# Side-chain swaps in a minibinder against a bacteriophage protein

The target was a bacteriophage protein.

Target sequence: MSTIVYGILSESGLVALRGEPVEIENNAGMTFGIHCNARKRPDDEQRFVVTNIETGMRAGWGATRDAAIASARQRVRDAIKRGTLARTLEAGIKTRDEILTRRDNAVMEGAA

Starting binder sequence: MEKKKKLSEKEKKEIKELVDMMDNLGGMSSPKKYEKVKNKILSDVYTGKLKAKDGFRALLLHLAF

Predicted structure:
């Protein structure tokens, strides 16, 4: 069992969190993490969230680990069928790089 | 209202692709903020304030800042 740290986009900006790797079949080399928001109610639709690590975007979510994974698999599979997954990944990575750069600058200016 | 219903077939396809990309990876950070920004970006695209090709990047940047 391994724990990974990755950033996700949130209402507070880019937020680092801990999750676990999860395998989601795809043809773009995307990697995914799953984490639990223990602060959520047990039946909250976002209690478990699967995130594409390269972009920081959520790929799926659900009230259970299995539901979140199933949600992500379905979303990724649909994107593969539509032929838009690679474009989504490319745009997400470029924008994540911009976000990380801006966050680094903001941390230096307002660290505390 | 410049582009609400005057979209070319090319523009319709580009907007569909944008919506696909926004839905290919689900909400980011807050679901409420994600939907709000997504709808704002789509509105800007439909009115011509923003190219559909730039919509996904605009969405992510708004959510991050």

All structures and binding effects here are model predictions, and experiments might show otherwise.

## 1. Position 20

With phenylalanine in place of Asp20, in the binder's first helix, predicted affinity fell sharply. Aspartate had rested against target Arg82 and Thr84, and the new design had no reliable pose. An uncharged ring probably suited this polar patch poorly.

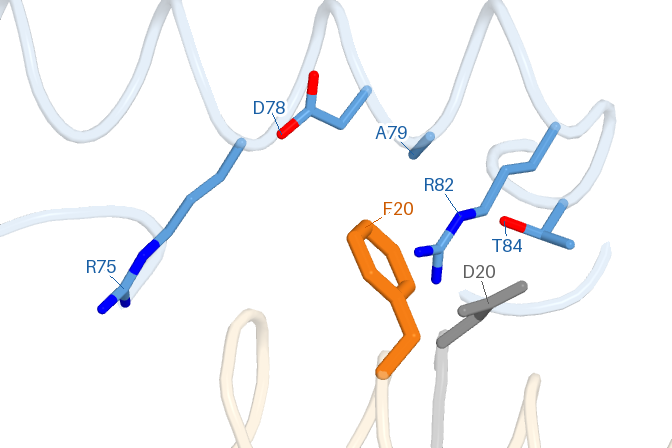
Phenylalanine in place of Asp20 near target Arg82 and Thr84, with the old side chain gray, the new orange and target residues blue. Each close-up shows one of several predicted models, with close polar atoms joined by dashes; some don't hold up in repeat predictions, and the text doesn't count them.

## 2. Positions 26, 28 and 29

Lysine in place of Gly26, tyrosine in place of Met28 and isoleucine in place of Ser29 made the modelled interface deteriorate badly. In this binder loop, the backbones of Gly26 and Ser29 had hydrogen-bonded to target Arg58, while Met28 lay against target Leu9 and Met57. No credible complex emerged, and no single swap could be blamed.

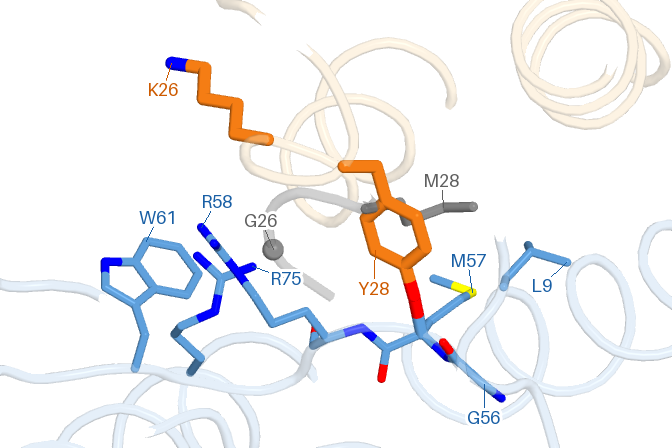
The swaps at 26 and 28, with target Leu9, Met57 and Arg58.

## 3. Positions 17, 24 and 27

Computed binding went far down with lysine in place of Glu17, glycine in place of Asn24 and aspartate in place of Gly27. In the first helix, Glu17 had formed a salt bridge with target Arg87, and Asn24 had hydrogen-bonded to target Arg82, Thr84 and Thr88. The loop's Gly27 had paired with the backbone of target Arg58. Charge reversal or loss of the amide could each explain the uncertain docking.

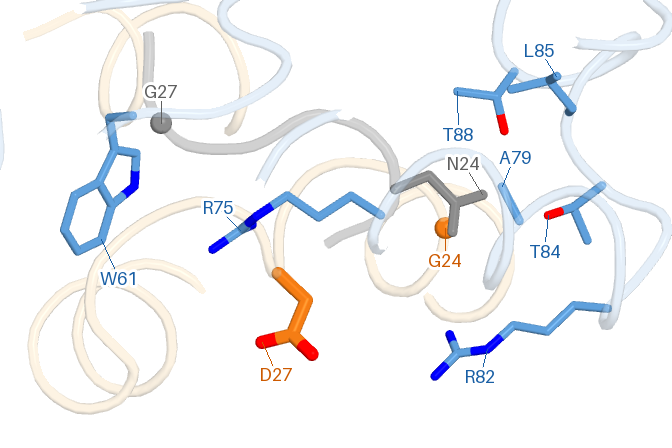
The swaps at 24 and 27, with target Arg75, Arg82, Thr84 and Thr88.

## 4. Positions 26, 57 and 60

This design combined lysine in place of Gly26, tyrosine in place of Arg57 and alanine in place of Leu60, and the predicted effect was strongly negative. In the binder's third helix, Arg57 had formed a salt bridge with target Glu98, and Leu60 had covered target Met57 and Thr95. Losing that charge and bulk may have left the binder without a settled pose, although the loop swap could not be excluded.

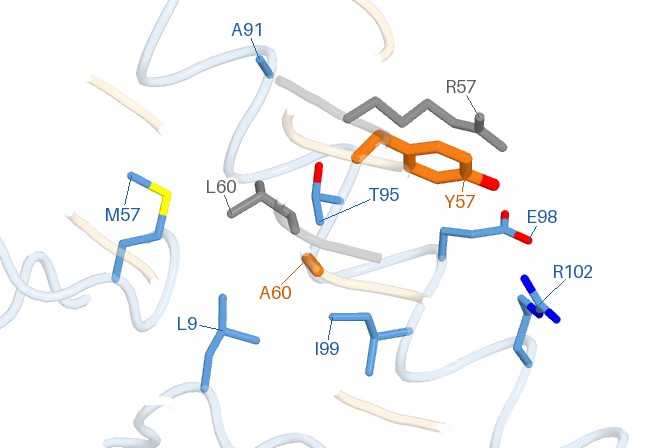
The swaps at 57 and 60, with target Met57, Thr95 and Glu98.

## 5. Positions 24, 25 and 65

A design with methionine in place of Asn24, isoleucine in place of Leu25 and tyrosine in place of Phe65 was expected to be a much weaker binder. Leu25, opening the loop, had nestled among target Met30, Met57, Ala59 and Thr88, and the terminal Phe65 had lain on target Ile99, Arg102 and Arg103. No dependable pose was found. Methionine could not reproduce Asn24's hydrogen bonds, but its share of the loss was unknown.

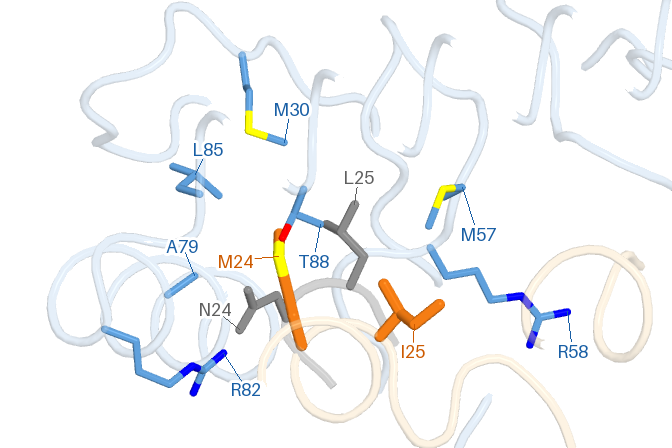
The swaps at 24 and 25, with target Met30, Met57, Arg82 and Thr88.

## 6. Position 65

With leucine in place of Phe65, predicted affinity rose. The smaller side chain kept contact with target Arg102 but left Ile99 and Arg103. Elsewhere, the backbone hydrogen bond of binder Asp23 moved from target Arg75 to Arg82, and binder Asn24 reached target Leu85, while binder Met21 and Leu25 left target Thr88. These mixed changes did not clearly explain the gain. The design became the incumbent, and Leu65 was carried forward.

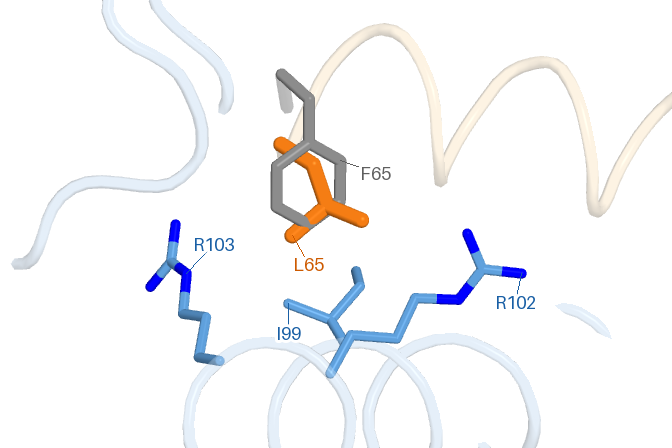
Leucine in place of Phe65, with target Ile99, Arg102 and Arg103.

## 7. Position 28

Tyrosine in place of Met28, now alone, sent computed binding steeply down. In the incumbent, this loop methionine had touched target Leu9 and Ser10, and its backbone had hydrogen-bonded to target Arg58. Tyrosine kept only Leu9, and binder residues 23 to 25 also lost contacts, suggesting that the rigid ring displaced the loop.

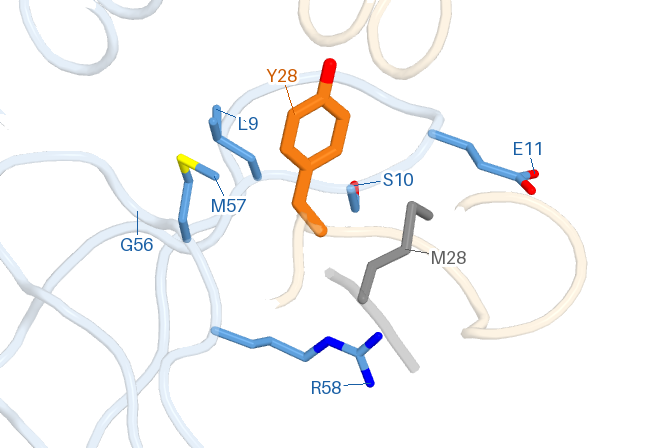
Tyrosine in place of Met28, with target Leu9, Ser10 and Arg58.

## 8. Position 25

The modelled interface deteriorated severely with phenylalanine in place of Leu25. The incumbent's loop leucine had fitted against target Asn52, Thr55 and Met57, whereas the variant could not be placed with confidence. The ring preserved hydrophobicity but was probably the wrong size or shape.

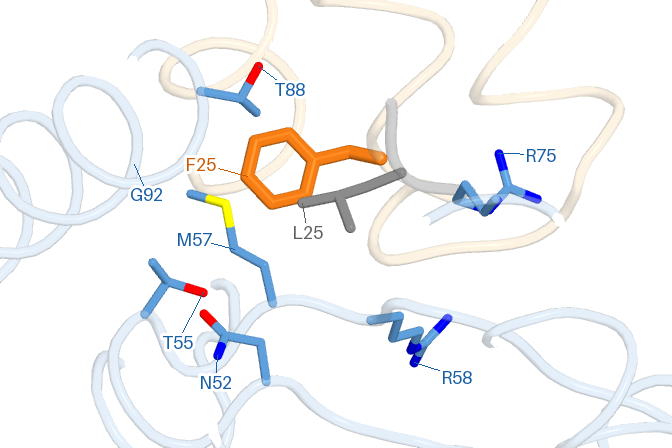
Phenylalanine in place of Leu25, with target Asn52, Thr55 and Met57.

## 9. Position 20

Phenylalanine in place of Asp20, now on the Leu65 background, had a strongly negative predicted effect. Aspartate had still adjoined target Arg82 and Thr84, and docking again became unreliable. The distant terminal leucine evidently did not compensate.

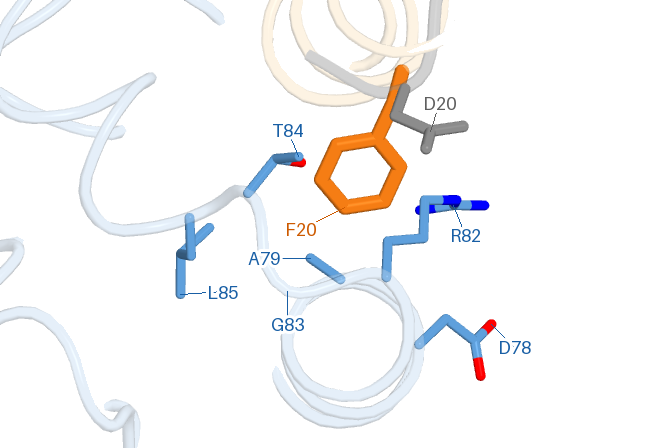
Phenylalanine in place of Asp20, laid onto the earlier pose, with target Arg82 and Thr84.

## 10. Position 20

With glutamine in place of Asp20, predicted affinity fell a long way. No trustworthy pose showed this helix position beside target Arg82 and Thr84. Polarity alone seemed insufficient, though glutamine both removed the charge and lengthened the side chain.

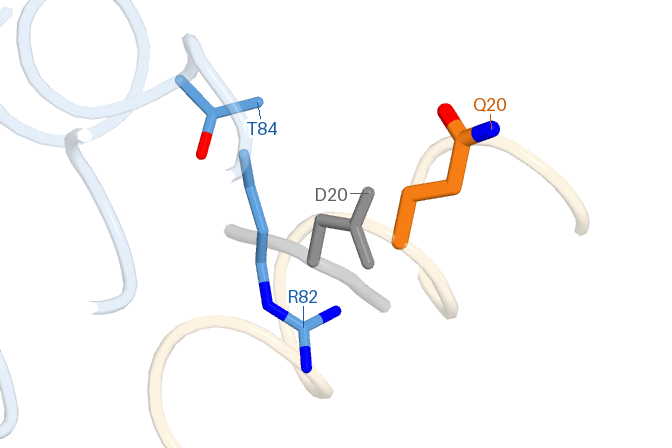
Glutamine in place of Asp20, with target Arg82 and Thr84.

## 11. Position 17

Tryptophan in place of Glu17 gave a design expected to be a far weaker binder. The swap removed the first helix's salt bridge to target Arg87, and the pose became uncertain. Indole can stack on arginine, but here it apparently could not replace a carboxylate.

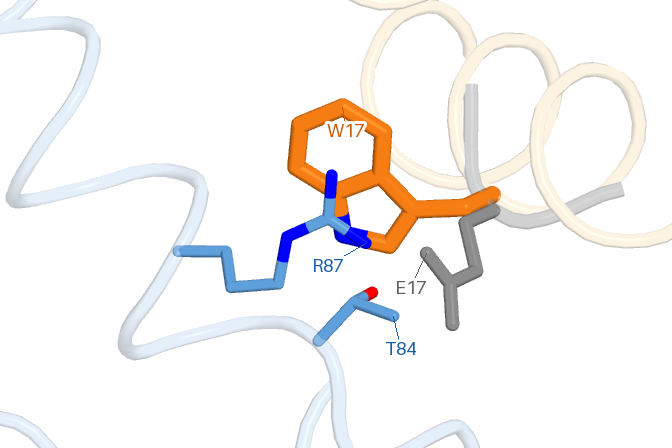
Tryptophan in place of Glu17, laid onto the earlier pose, with target Thr84 and Arg87.

## 12. Positions 17, 25 and 28

Aspartate in place of Glu17, phenylalanine in place of Leu25 and tyrosine in place of Met28 drove computed binding far down. No convincing complex formed. Both aromatic loop swaps had been damaging alone, so the result said little about whether the shorter acid could serve target Arg87.

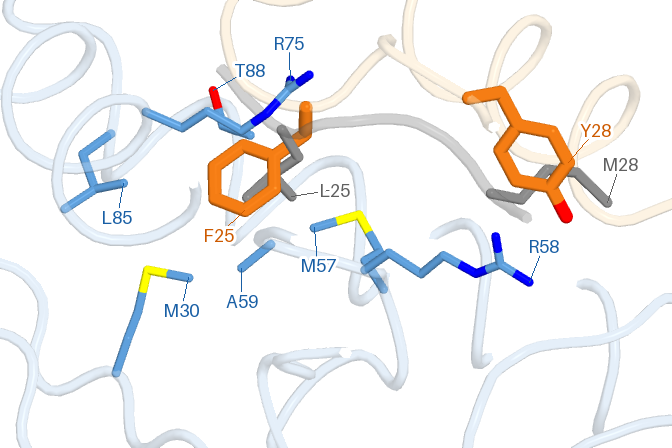
The swaps at 25 and 28, with target Met30, Met57 and Arg58.

## 13. Position 20

For asparagine in place of Asp20, the predicted effect was heavily negative. Asparagine nearly matches aspartate in shape, yet the design found no secure pose. Together with the phenylalanine and glutamine results, this pointed to a need for negative charge beside target Arg82.

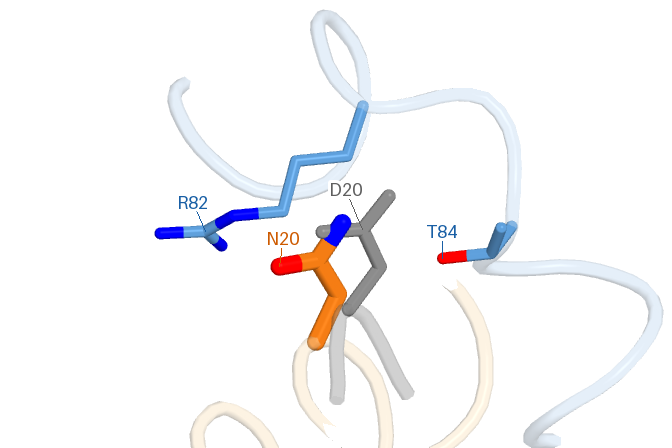
Asparagine in place of Asp20, laid onto the earlier pose, with target Arg82 and Thr84.

## 14. Positions 20, 25 and 33

With phenylalanine in place of both Asp20 and Leu25, and arginine in place of Lys33, the modelled interface deteriorated greatly. Lys33, in the binder's second helix, had touched target Glu11 and hydrogen-bonded to its backbone. Either phenylalanine could account for the absence of a reliable pose, leaving the conservative arginine swap unresolved.

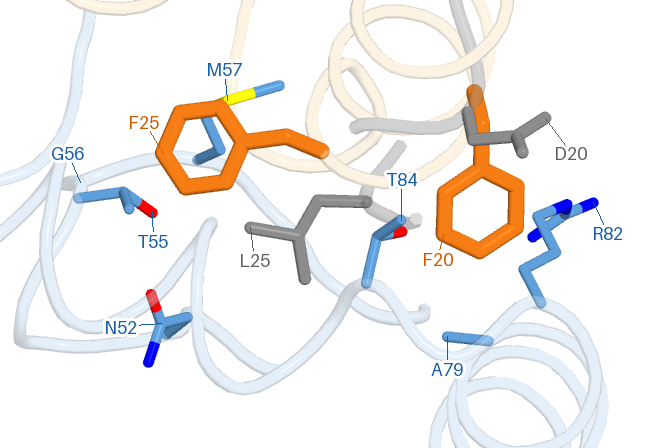
The swaps at 20 and 25, laid onto the earlier pose, with target Thr55, Met57, Arg82 and Thr84.

## 15. Position 64

Predicted affinity fell drastically with proline in place of Ala64. At the end of the third helix, alanine had touched target Ile99 and shared a backbone hydrogen bond with target Leu14. Proline lacks an amide hydrogen and distorts helices, which may explain why docking became doubtful.

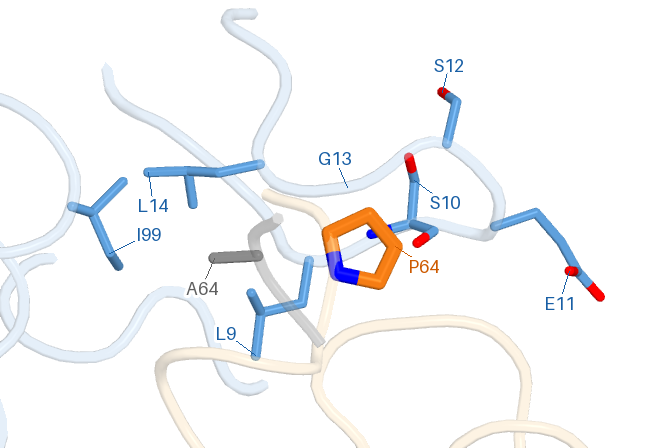
Proline in place of Ala64, laid onto the earlier pose, with target Leu14 and Ile99.

## 16. Position 27

Alanine in place of Gly27 made computed binding go down markedly. Glycine had hydrogen-bonded to the backbone of target Arg58, and the variant had no well-defined pose. The methyl group may have disturbed that loop conformation while being too small to offer useful packing in return.

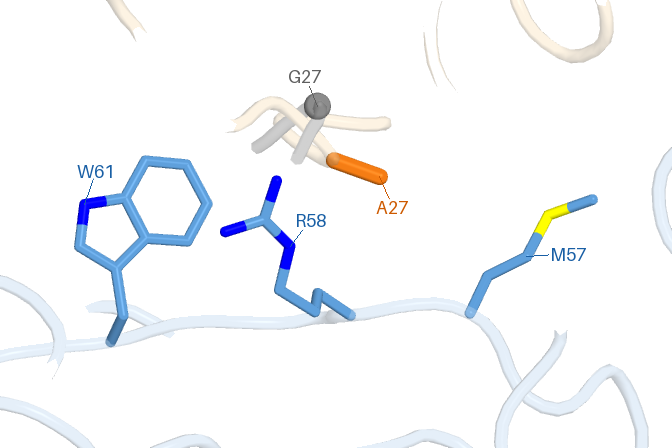
Alanine in place of Gly27, with target Met57, Arg58 and Trp61.

## 17. Positions 17, 26 and 27

With aspartate in place of Glu17, lysine in place of Gly26 and leucine in place of Gly27, the modelled interface improved greatly. Asp17 kept the salt bridge to target Arg87 and also touched Thr84. Lys26 retained the backbone pairing with target Arg58 and lay against Trp61, despite the like charge of nearby Arg75. Leu27 gave up its backbone bond to target Arg58 and reached Leu9 and Ser10, packing that alanine or aspartate might not supply. Elsewhere, binder Asp20 gained a salt bridge to target Arg82.

No swap could be credited alone, and Lys26 had also appeared in designs 2 and 4, so its value may have depended on its partners. All three swaps were kept.

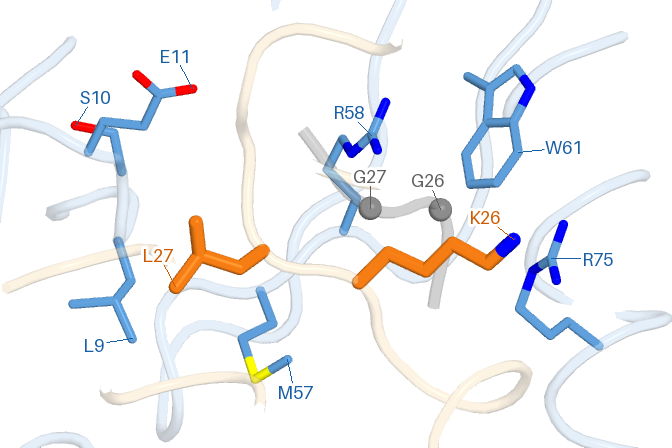
The swaps at 26 and 27, with the old binder laid onto the new pose beside target Leu9, Ser10, Arg58 and Trp61.

## What the predictions favored

Design 17, carrying Asp17, Lys26, Leu27 and Leu65, was the best overall. Its interface was confidently modelled, and it was expected to be a much stronger binder than the start.

Final binder sequence: MEKKKKLSEKEKKEIKDLVDMMDNLKLMSSPKKYEKVKNKILSDVYTGKLKAKDGFRALLLHLAL

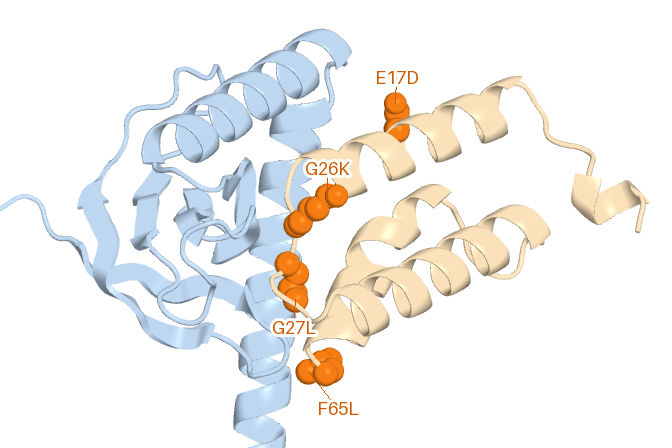
The final complex, with the target pale blue, the binder pale orange and the changed side chains as orange spheres.

Along the first helix, the predictions favored acids facing the target's arginines: position 17 against Arg87, and aspartate at 20 against Arg82. Binder Asp23 added salt bridges to target Arg75 and Arg82, and binder Asn24, never varied alone, hydrogen-bonded to target Arg82, Thr84 and Thr88.

In the binder's loop, they favored leucine at 25 against target Met57, methionine at 28, and backbone pairing with target Leu9 and Arg58. Lys26 and Leu27 were supported only in combination with each other and Asp17. In the third helix, binder Phe56, Leu60 and Leu61 covered the target surface around Met57, Ala91 and Thr95, while binder Arg57 paired with target Glu98, though none was tested singly. Leucine was preferred to phenylalanine at the terminus.

The swaps to avoid, according to the predictions, were neutral residues at 20, tryptophan at 17, aromatic rings at 25 or 28, alanine alone at 27 and proline at 64.